# Mutating a minibinder against MxaD

The target was the MxaD protein from Pseudomonadota.

Target sequence: MLETRLSVDLGSPATRVWEVTGSFNGLPDWHPWVDSSVLEPASGGVGRRVVIVGGASGRRELVERLVYYDATAREYAYAIVGGTAPPFVDYVGHLRVVPRGVDRCVFEFHARFNAAPGRTDTEARERIRSFYEAGLSNLPRLFGA

Starting binder: MNYEDLTPEMKAVVDRAERFLEINKETVEEAREAGDEEELEDALEFRDWRMEEFAEELEELLQ

Backbone model:
């Protein structure tokens, strides 16, 4: 089981950051590589169909199912259930906004996964890390450093 | 060790873990009733993952 975890300190209250980043269908509102997100049913639950246009891998589409959601704890988790085949499988992602006093917070992206058959651990980690880094690098512009 | 013997910080971790398990349990029960093996597997995997993290938080507070 491989992991990728990135975080960024932000100059806004956790509640303000969660209002934007905690929307399951709101990924295009803050992640600069994401062109669109549309809610749809997925494997008996709530899903999102996400079109990603940024990064070296070109245009791709993922269908992701919500696995866990708690607005009080400011976290959700999701799994990839369809779309363009990436270099990883068994993906579960976790998004969390952790308060650091009343005026600041930490935004965290964390994933657990395996490399897809025929792909290396480095390829799998780097694909996820580059997507996470692109998203996290934009958050200070929206919420302060 | 009883809950009442925990520090306020440790109680907060236990309370968050209990809330997490309650919400996760609802997803697991729904997946089983629907016969959705992928949803069930994802929910159980995330349960084990988050419980590992809660345990790590408690261990750090004991140091």
């Amino acid at each position: 089981m491989l992991e990728t975890r990135l975080s960024v300190d932000l100059g806004s209250p956790a509640t303000r950051v969660w209002e934007v980043t905690g929307s399951f269908n709101g990924l295009p509102d803050w992640h600069p590589w994401v062109d669109s997100s549309v809610l749809e049913p997925a494997s008996g639950g709530v899903g999102r169909r996400v079109v990603i246009v940024g990064g070296a891998s070109g245009r791709r589409e993922l269908v992701e199912r919500l696995v866990y959601y708690d607005a009080t704890a400011r976290e959700y988790a999701y799994a990839i259930v369809g779309g363009t085949a990436p270099p990883f499988v068994d993906y579960v992602g976790h998004l969390r906004v952790v308060p650091r006093g009343v005026d600041r917070c930490v935004f965290e992206f964390h994933a657990r996964f395996n490399a897809a058959p025929g792909r290396t651990d480095t390829e799998a980690r780097e694909r996820i890390r580059s997507f996470y880094e692109a998203g996290l690098s934009n958050l200070p512009r929206l919420f302060g450093a | 060790m009883n809950y009442e013997d925990l520090t306020p910080e440790m109680k907060a971790v236990v309370d968050r873990a209990e809330r997490f398990l309650e919400i996760n349990k609802e997803t697991v029960e729904e997946a089983r009733e629907a016969g959705d093996e992928e949803e069930l597997e994802d929910a159980l995997e995330f349960r084990d993952w988050r419980m590992e993290e809660f345990a790590e938080e408690l261990e750090e507070l004991l140091q």

All structures and binding effects described here, however plausible, were computed rather than measured.

## R19→Y, E38→M and E53→W

With R19→Y in helix 1 and E38→M and E53→W in helix 2, the binder's predicted affinity fell far below that of the starting design, the first baseline. Binder R19 had formed a salt bridge with target D70, and binder E53 a hydrogen bond with target H110, while E38 was peripheral. The candidate could not be placed reliably, but losing those polar pairings may have hurt.

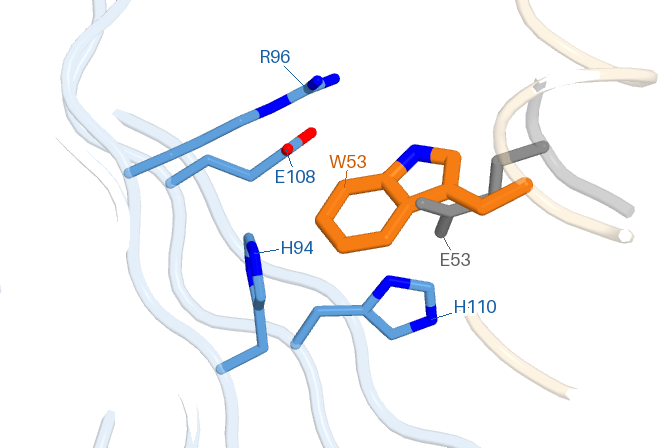
E53→W near target H94, R96 and H110, with the old side chain gray, the new one orange and target residues blue. Dashes in these pictures mark polar contacts in a single prediction; the discussion ignores those that don't recur across predictions.

## T27→V, W49→E, E52→W and E57→D

Set against the baseline, the candidate with T27→V, W49→E, E52→W and E57→D was a far weaker predicted binder. In helix 2, W49 had lain across the target's V92, H94, H110, A111 and R112, and E52 had paired with that arginine. T27 (helix 1) and E57 (helix 2) only grazed the target. No clear pose emerged, and I suspect glutamate could not replace the broad indole ring.

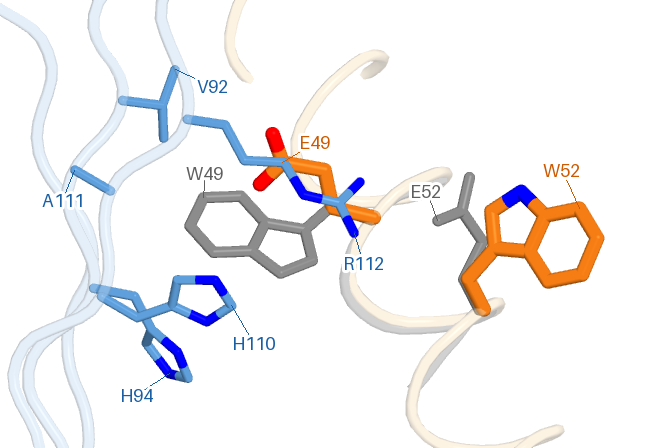
W49→E and E52→W laid onto the baseline pose, near target V92, H94, H110 and R112.

## F46→Q and E57→D

The candidate carrying F46→Q and E57→D was predicted to lose much of its affinity. F46, in helix 2, had nestled among the target's Y68, A77, V92 and H94, a largely hydrophobic strand surface that glutamine should suit poorly. With no dependable pose, the shortened acid at 57 could not be ruled out either.

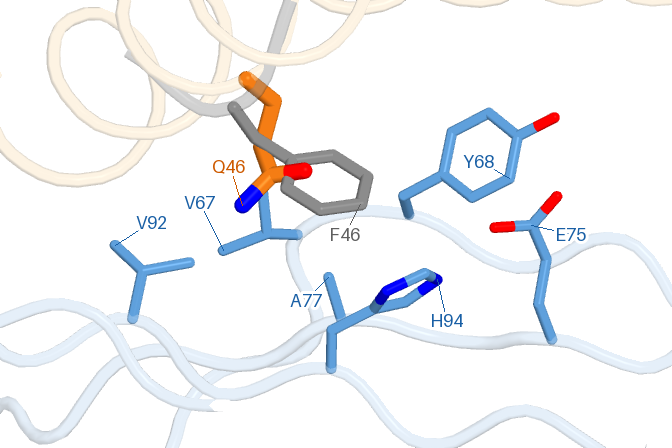
F46→Q laid onto the baseline pose, near target Y68, A77, V92 and H94.

## D42→P and F46→E

With D42→P and F46→E, modelled binding was greatly diminished. Binder D42 had paired with target R65 and leaned on target A79. Proline would remove that charge and strain helix 2, while glutamate at 46 would put a charge where the phenyl ring had sat. Either could explain why the candidate found no settled position.

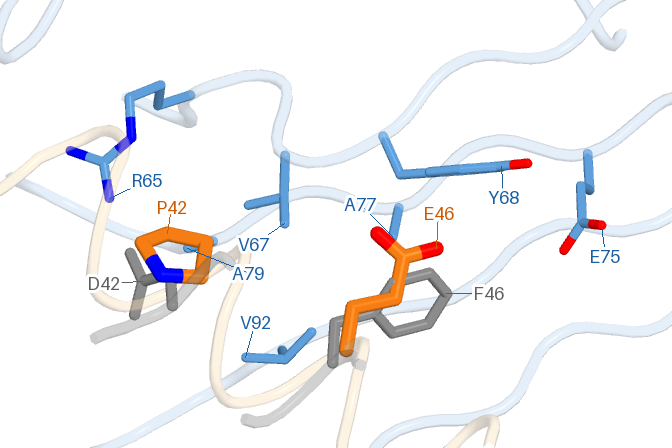
F46→E and D42→P laid onto the baseline pose, near target R65, Y68, A77 and V92.

## E39→V, W49→K and E53→P

E39→V, W49→K and E53→P, all in helix 2, were expected to lower affinity sharply. Binder E39 had rested against target R65. The new pose was uncertain, but lysine would trade the indole for a positive charge beside target R112, and proline would give up the hydrogen bond to target H110 and probably distort the helix.

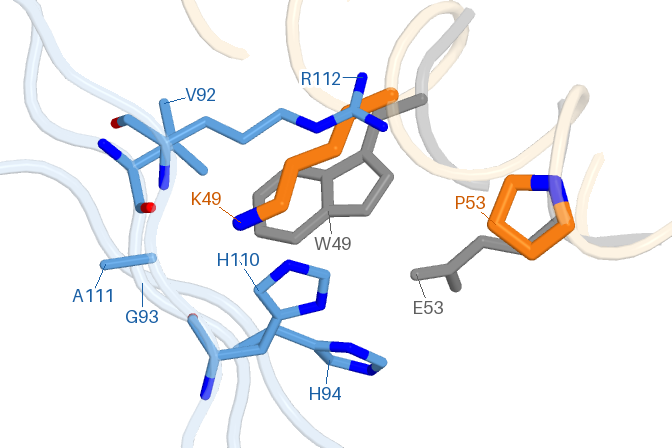
W49→K and E53→P laid onto the baseline pose, near target H94, H110 and R112.

## W49→E and R50→Q

When the binder carried W49→E and R50→Q, its predicted affinity dropped steeply, and it could not be docked convincingly. R50, in helix 2, had lain against target H94 and bridged to target E75, despite the like charge of target R96 nearby. Removing that salt bridge probably compounded the loss of the neighboring tryptophan.

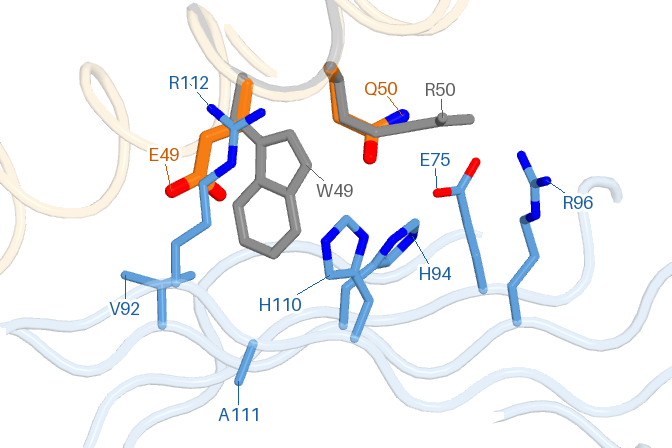
W49→E and R50→Q laid onto the baseline pose, near target E75, H94, R96 and R112.

## E38→M, D42→T and A43→T

Compared with the baseline, the candidate with E38→M, D42→T and A43→T was a roughly equivalent predicted binder and was not kept. At this end of helix 2, M38 reached target V81, T42 exchanged the salt bridge with target R65 for contact with target V67, and T43 stayed marginal. Binder E39 took over the pairing with R65, which may have offset the loss.

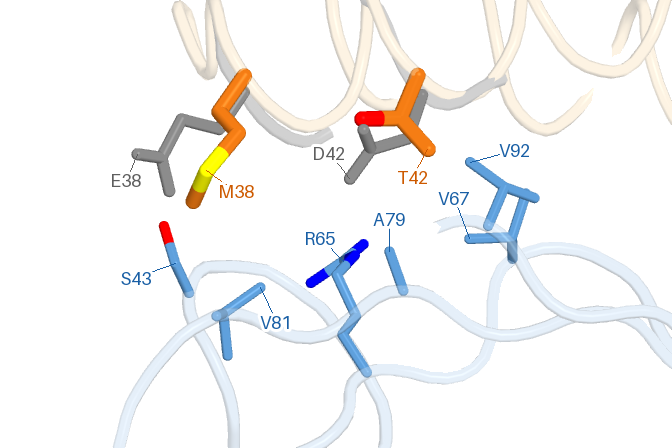
D42→T and E38→M near target R65, V67 and V81.

## R19→I and F20→H

The R19→I and F20→H candidate was computed to lose affinity heavily. In helix 1, isoleucine could not reproduce the salt bridge to target D70, and histidine offered target Y68 a smaller, more polar ring than the phenylalanine that had rested there. No trustworthy pose was available to distinguish these explanations.

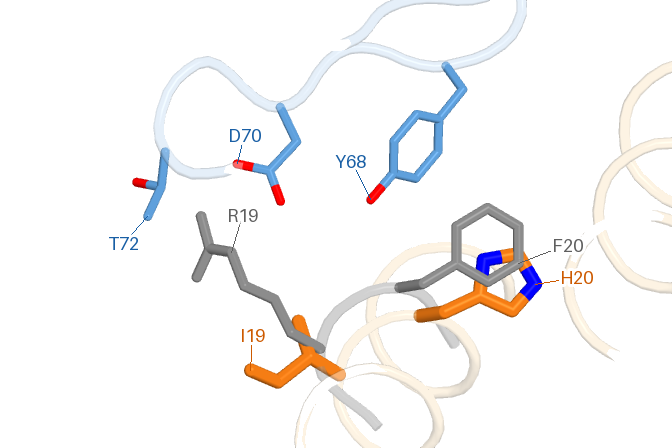
R19→I and F20→H laid onto the baseline pose, near target Y68, D70 and T72.

## I23→R, E39→A, W49→E and R50→M

For I23→R, E39→A, W49→E and R50→M together, predicted binding was severely diminished and the pose unresolved. I23, in helix 1, had touched the target's Y68 and D70, and E39 its R65. Losing the indole and the salt bridge to target E75 again seemed sufficient cause, so little could be learned about 23 or 39.

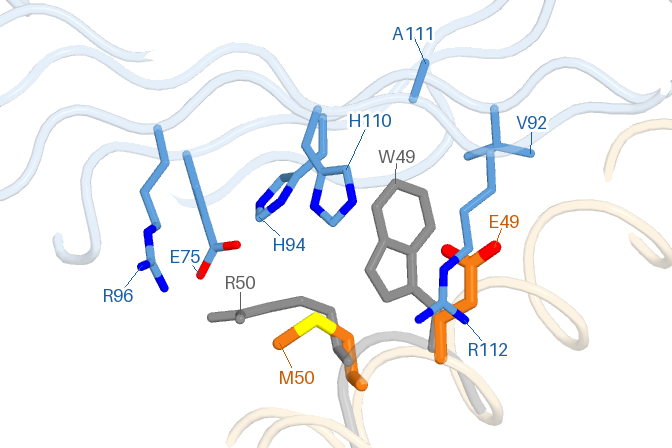
W49→E and R50→M laid onto the baseline pose, near target E75, V92, H94 and R112.

## I23→V and E57→Q

I23→V and E57→Q were expected to reduce affinity greatly. Valine shortened the side chain facing target Y68 and D70, and glutamine removed a negative charge near target R96. The candidate had no reliable pose, and the old contacts hardly explained so large an effect from such conservative mutations.

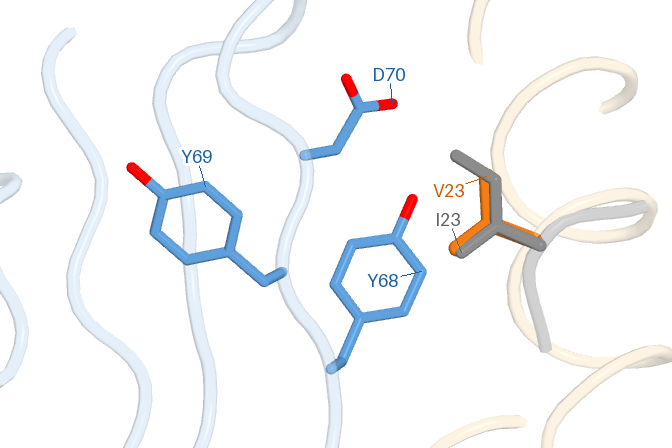
I23→V near target Y68, Y69 and D70.

## I23→M, F46→Q and W49→D

Once the binder carried I23→M, F46→Q and W49→D, its modelled affinity plunged. Methionine kept position 23 hydrophobic, but both aromatic rings flanking the target's V92 and H94 gave way to smaller polar groups. That seemed the likelier reason no stable arrangement was found.

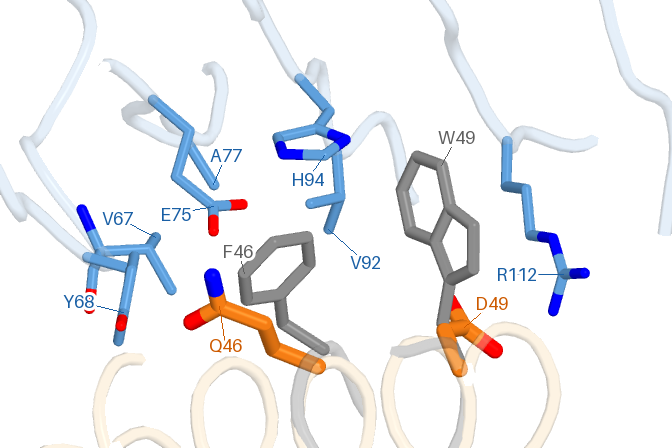
W49→D and F46→Q laid onto the baseline pose, near target Y68, V92, H94 and R112.

## I23→K, E39→N, E45→K and E53→L

Set against the baseline, the candidate with I23→K, E39→N, E45→K and E53→L was a stronger predicted binder and became the new baseline. K23 kept the contact with target Y68 and added a salt bridge to target D70, as suits a long aliphatic chain with a charged tip. N39 hydrogen-bonded to target R65, while K45, in helix 2, remained peripheral.

L53 gave up the hydrogen bond to target H110, which was evidently dispensable here, and binder E56 gained a salt bridge with target R5. No single mutation could be credited.

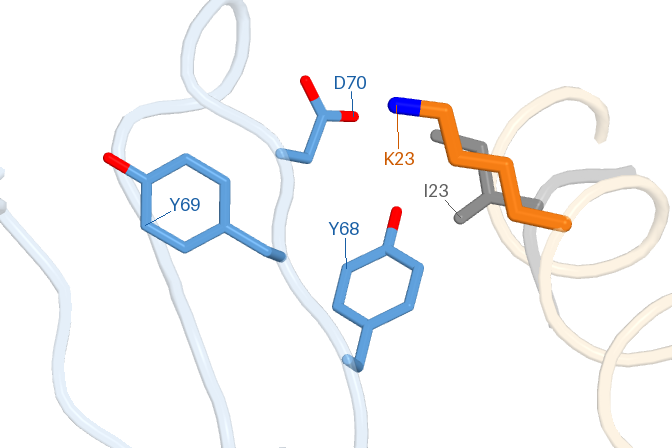
I23→K near target Y68, Y69 and D70.

## D36→Y and W49→N

The D36→Y and W49→N candidate was predicted to lose affinity. In the loop between the helices, Y36 replaced a hydrogen bond to target S43 with packing against target S43 and G44. N49 hydrogen-bonded to target R112 but no longer covered the target's V92, H94, H110 or A111, and binder E57 lost a salt bridge with target R96. The new polar contact probably could not repay the lost surface.

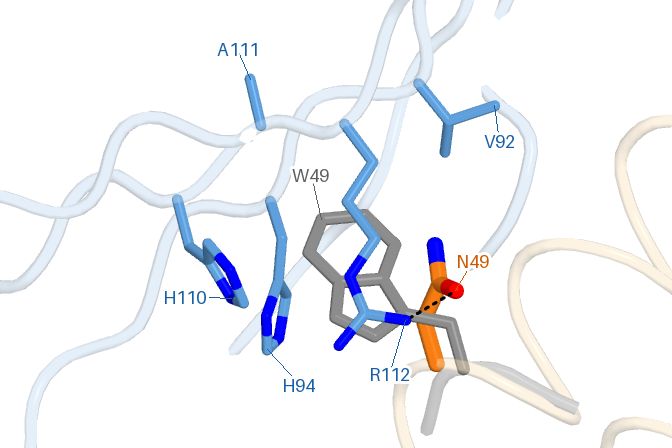
W49→N near target V92, H94, H110, A111 and R112.

## R19→S, F20→V, F46→A and W49→E

With R19→S, F20→V, F46→A and W49→E, computed binding was drastically diminished. These mutations removed a salt bridge to target D70 and stripped the aromatic cover from target Y68, V92 and H94. Presumably too little remained to hold either helix in place, and no credible pose appeared.

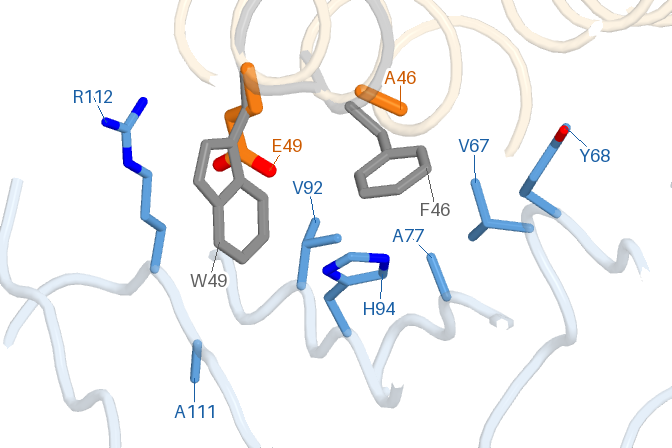
W49→E and F46→A laid onto the baseline pose, near target Y68, V92, H94 and R112.

## K23→Q and E38→K

K23→Q and E38→K were expected to leave affinity about intact, and the baseline stood. Q23 still lay against target Y68 but lost the salt bridge to target D70, while K38 only brushed target A79 and I80. The charge at 23 therefore seemed nonessential, at least in this combination.

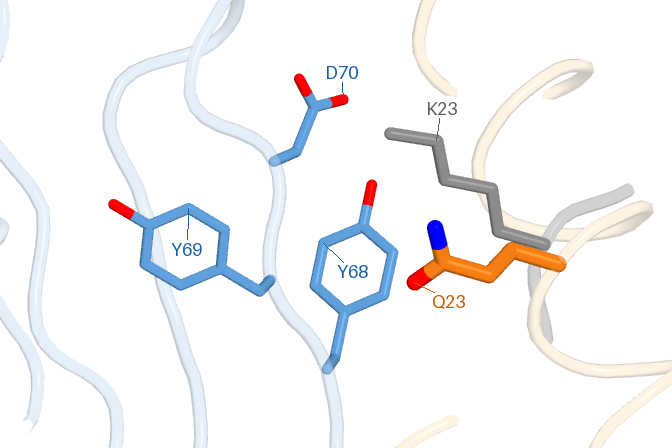
K23→Q near target Y68, Y69 and D70.

## K23→R, W49→E and L53→E

When K23→R, W49→E and L53→E were introduced, predicted affinity fell a long way. Arginine kept the positive charge near target D70, and glutamate at 53 restored the starting residue near target H110. That left removal of the tryptophan as the chief suspect, although there was no sound pose to inspect.

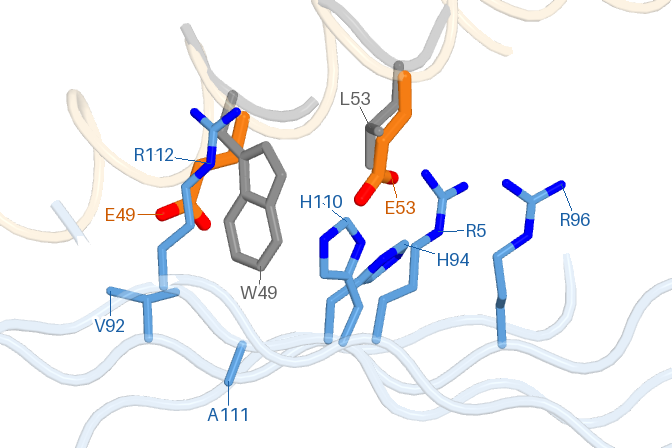
W49→E and L53→E laid onto the baseline pose, near target H94, H110 and R112.

## R16→H and R32→I

Relative to the baseline, the candidate with R16→H and R32→I, both in helix 1, was a stronger predicted binder and was carried forward. R16 had sat close to the like charge of target R96, whereas H16 touched target A73 and hydrogen-bonded to target E75. Position 32 made no lasting contact before or after. Relieving repulsion while adding a hydrogen bond was a plausible explanation, though H16 was not tested alone.

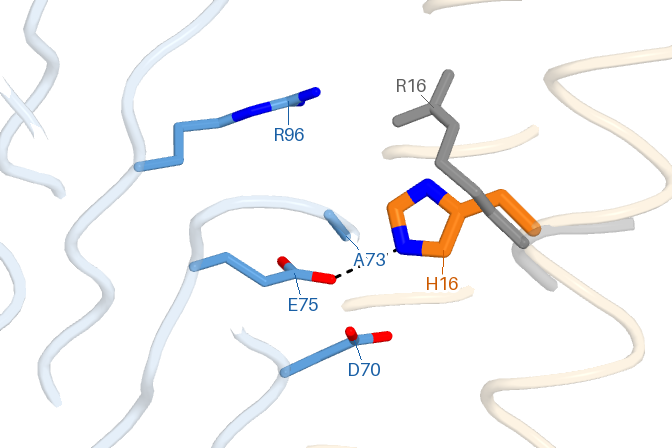
R16→H near target A73, E75 and R96.

## V13→F, E18→R and N39→E

The candidate with V13→F, E18→R and N39→E was predicted to gain affinity and became the baseline. Positions 13 and 18, in helix 1, stayed clear of the target, and the restored E39 gave up asparagine's hydrogen bond to target R65. Binder R19 newly touched target T72 and binder F46 reached target V67, but other contacts were lost. The interface offered no clear explanation for the gain.

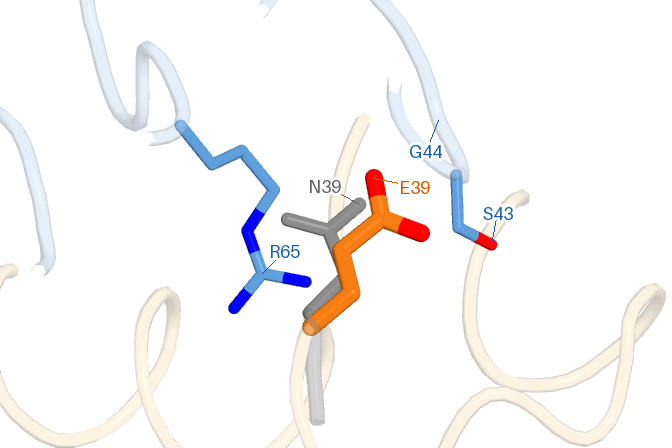
N39→E near target S43, G44 and R65.

## The resulting design

That last candidate was the best overall, with a confidently modelled interface and far better predicted binding than the start. It retained V13→F, R16→H, E18→R, I23→K, R32→I, E45→K and E53→L.

Final binder: MNYEDLTPEMKAFVDHARRFLEKNKETVEEAIEAGDEEELEDALKFRDWRMELFAEELEELLQ

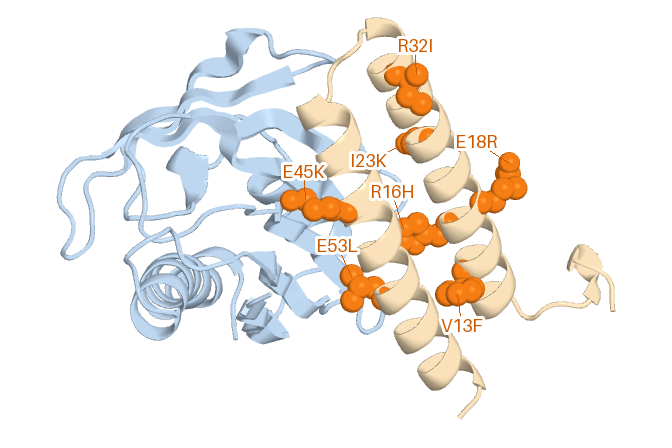
The final complex, with the target pale blue, the binder pale orange and side chains that differ from the start as orange spheres.

## What MxaD wants from a binder

The predictions favored large aromatics at binder positions 46 and 49, with phenylalanine against the target's V67, Y68, A77, V92 and H94, and tryptophan reaching across to its H110, A111 and R112. Every candidate that replaced either fared worse, although always alongside other mutations.

On helix 1, they favored histidine at 16 beside target E75, arginine at 19 for target D70 and phenylalanine at 20 for target Y68. Lysine or glutamine served at 23; in the final model, lysine touched target Y68 and hydrogen-bonded to the backbone of target Y69.

Around the aromatic core, the best design matched charges, pairing binder R50 with target E75 and binder D42, E52, E56 and E57 with target R65, R112, R5 and R96, respectively. Positions 38, 39, 42 and 53 tolerated some change. The predictions argued against small, polar or charged replacements at 46 and 49 and, less cleanly, against prolines in helix 2 or giving up R19, R50 or E57.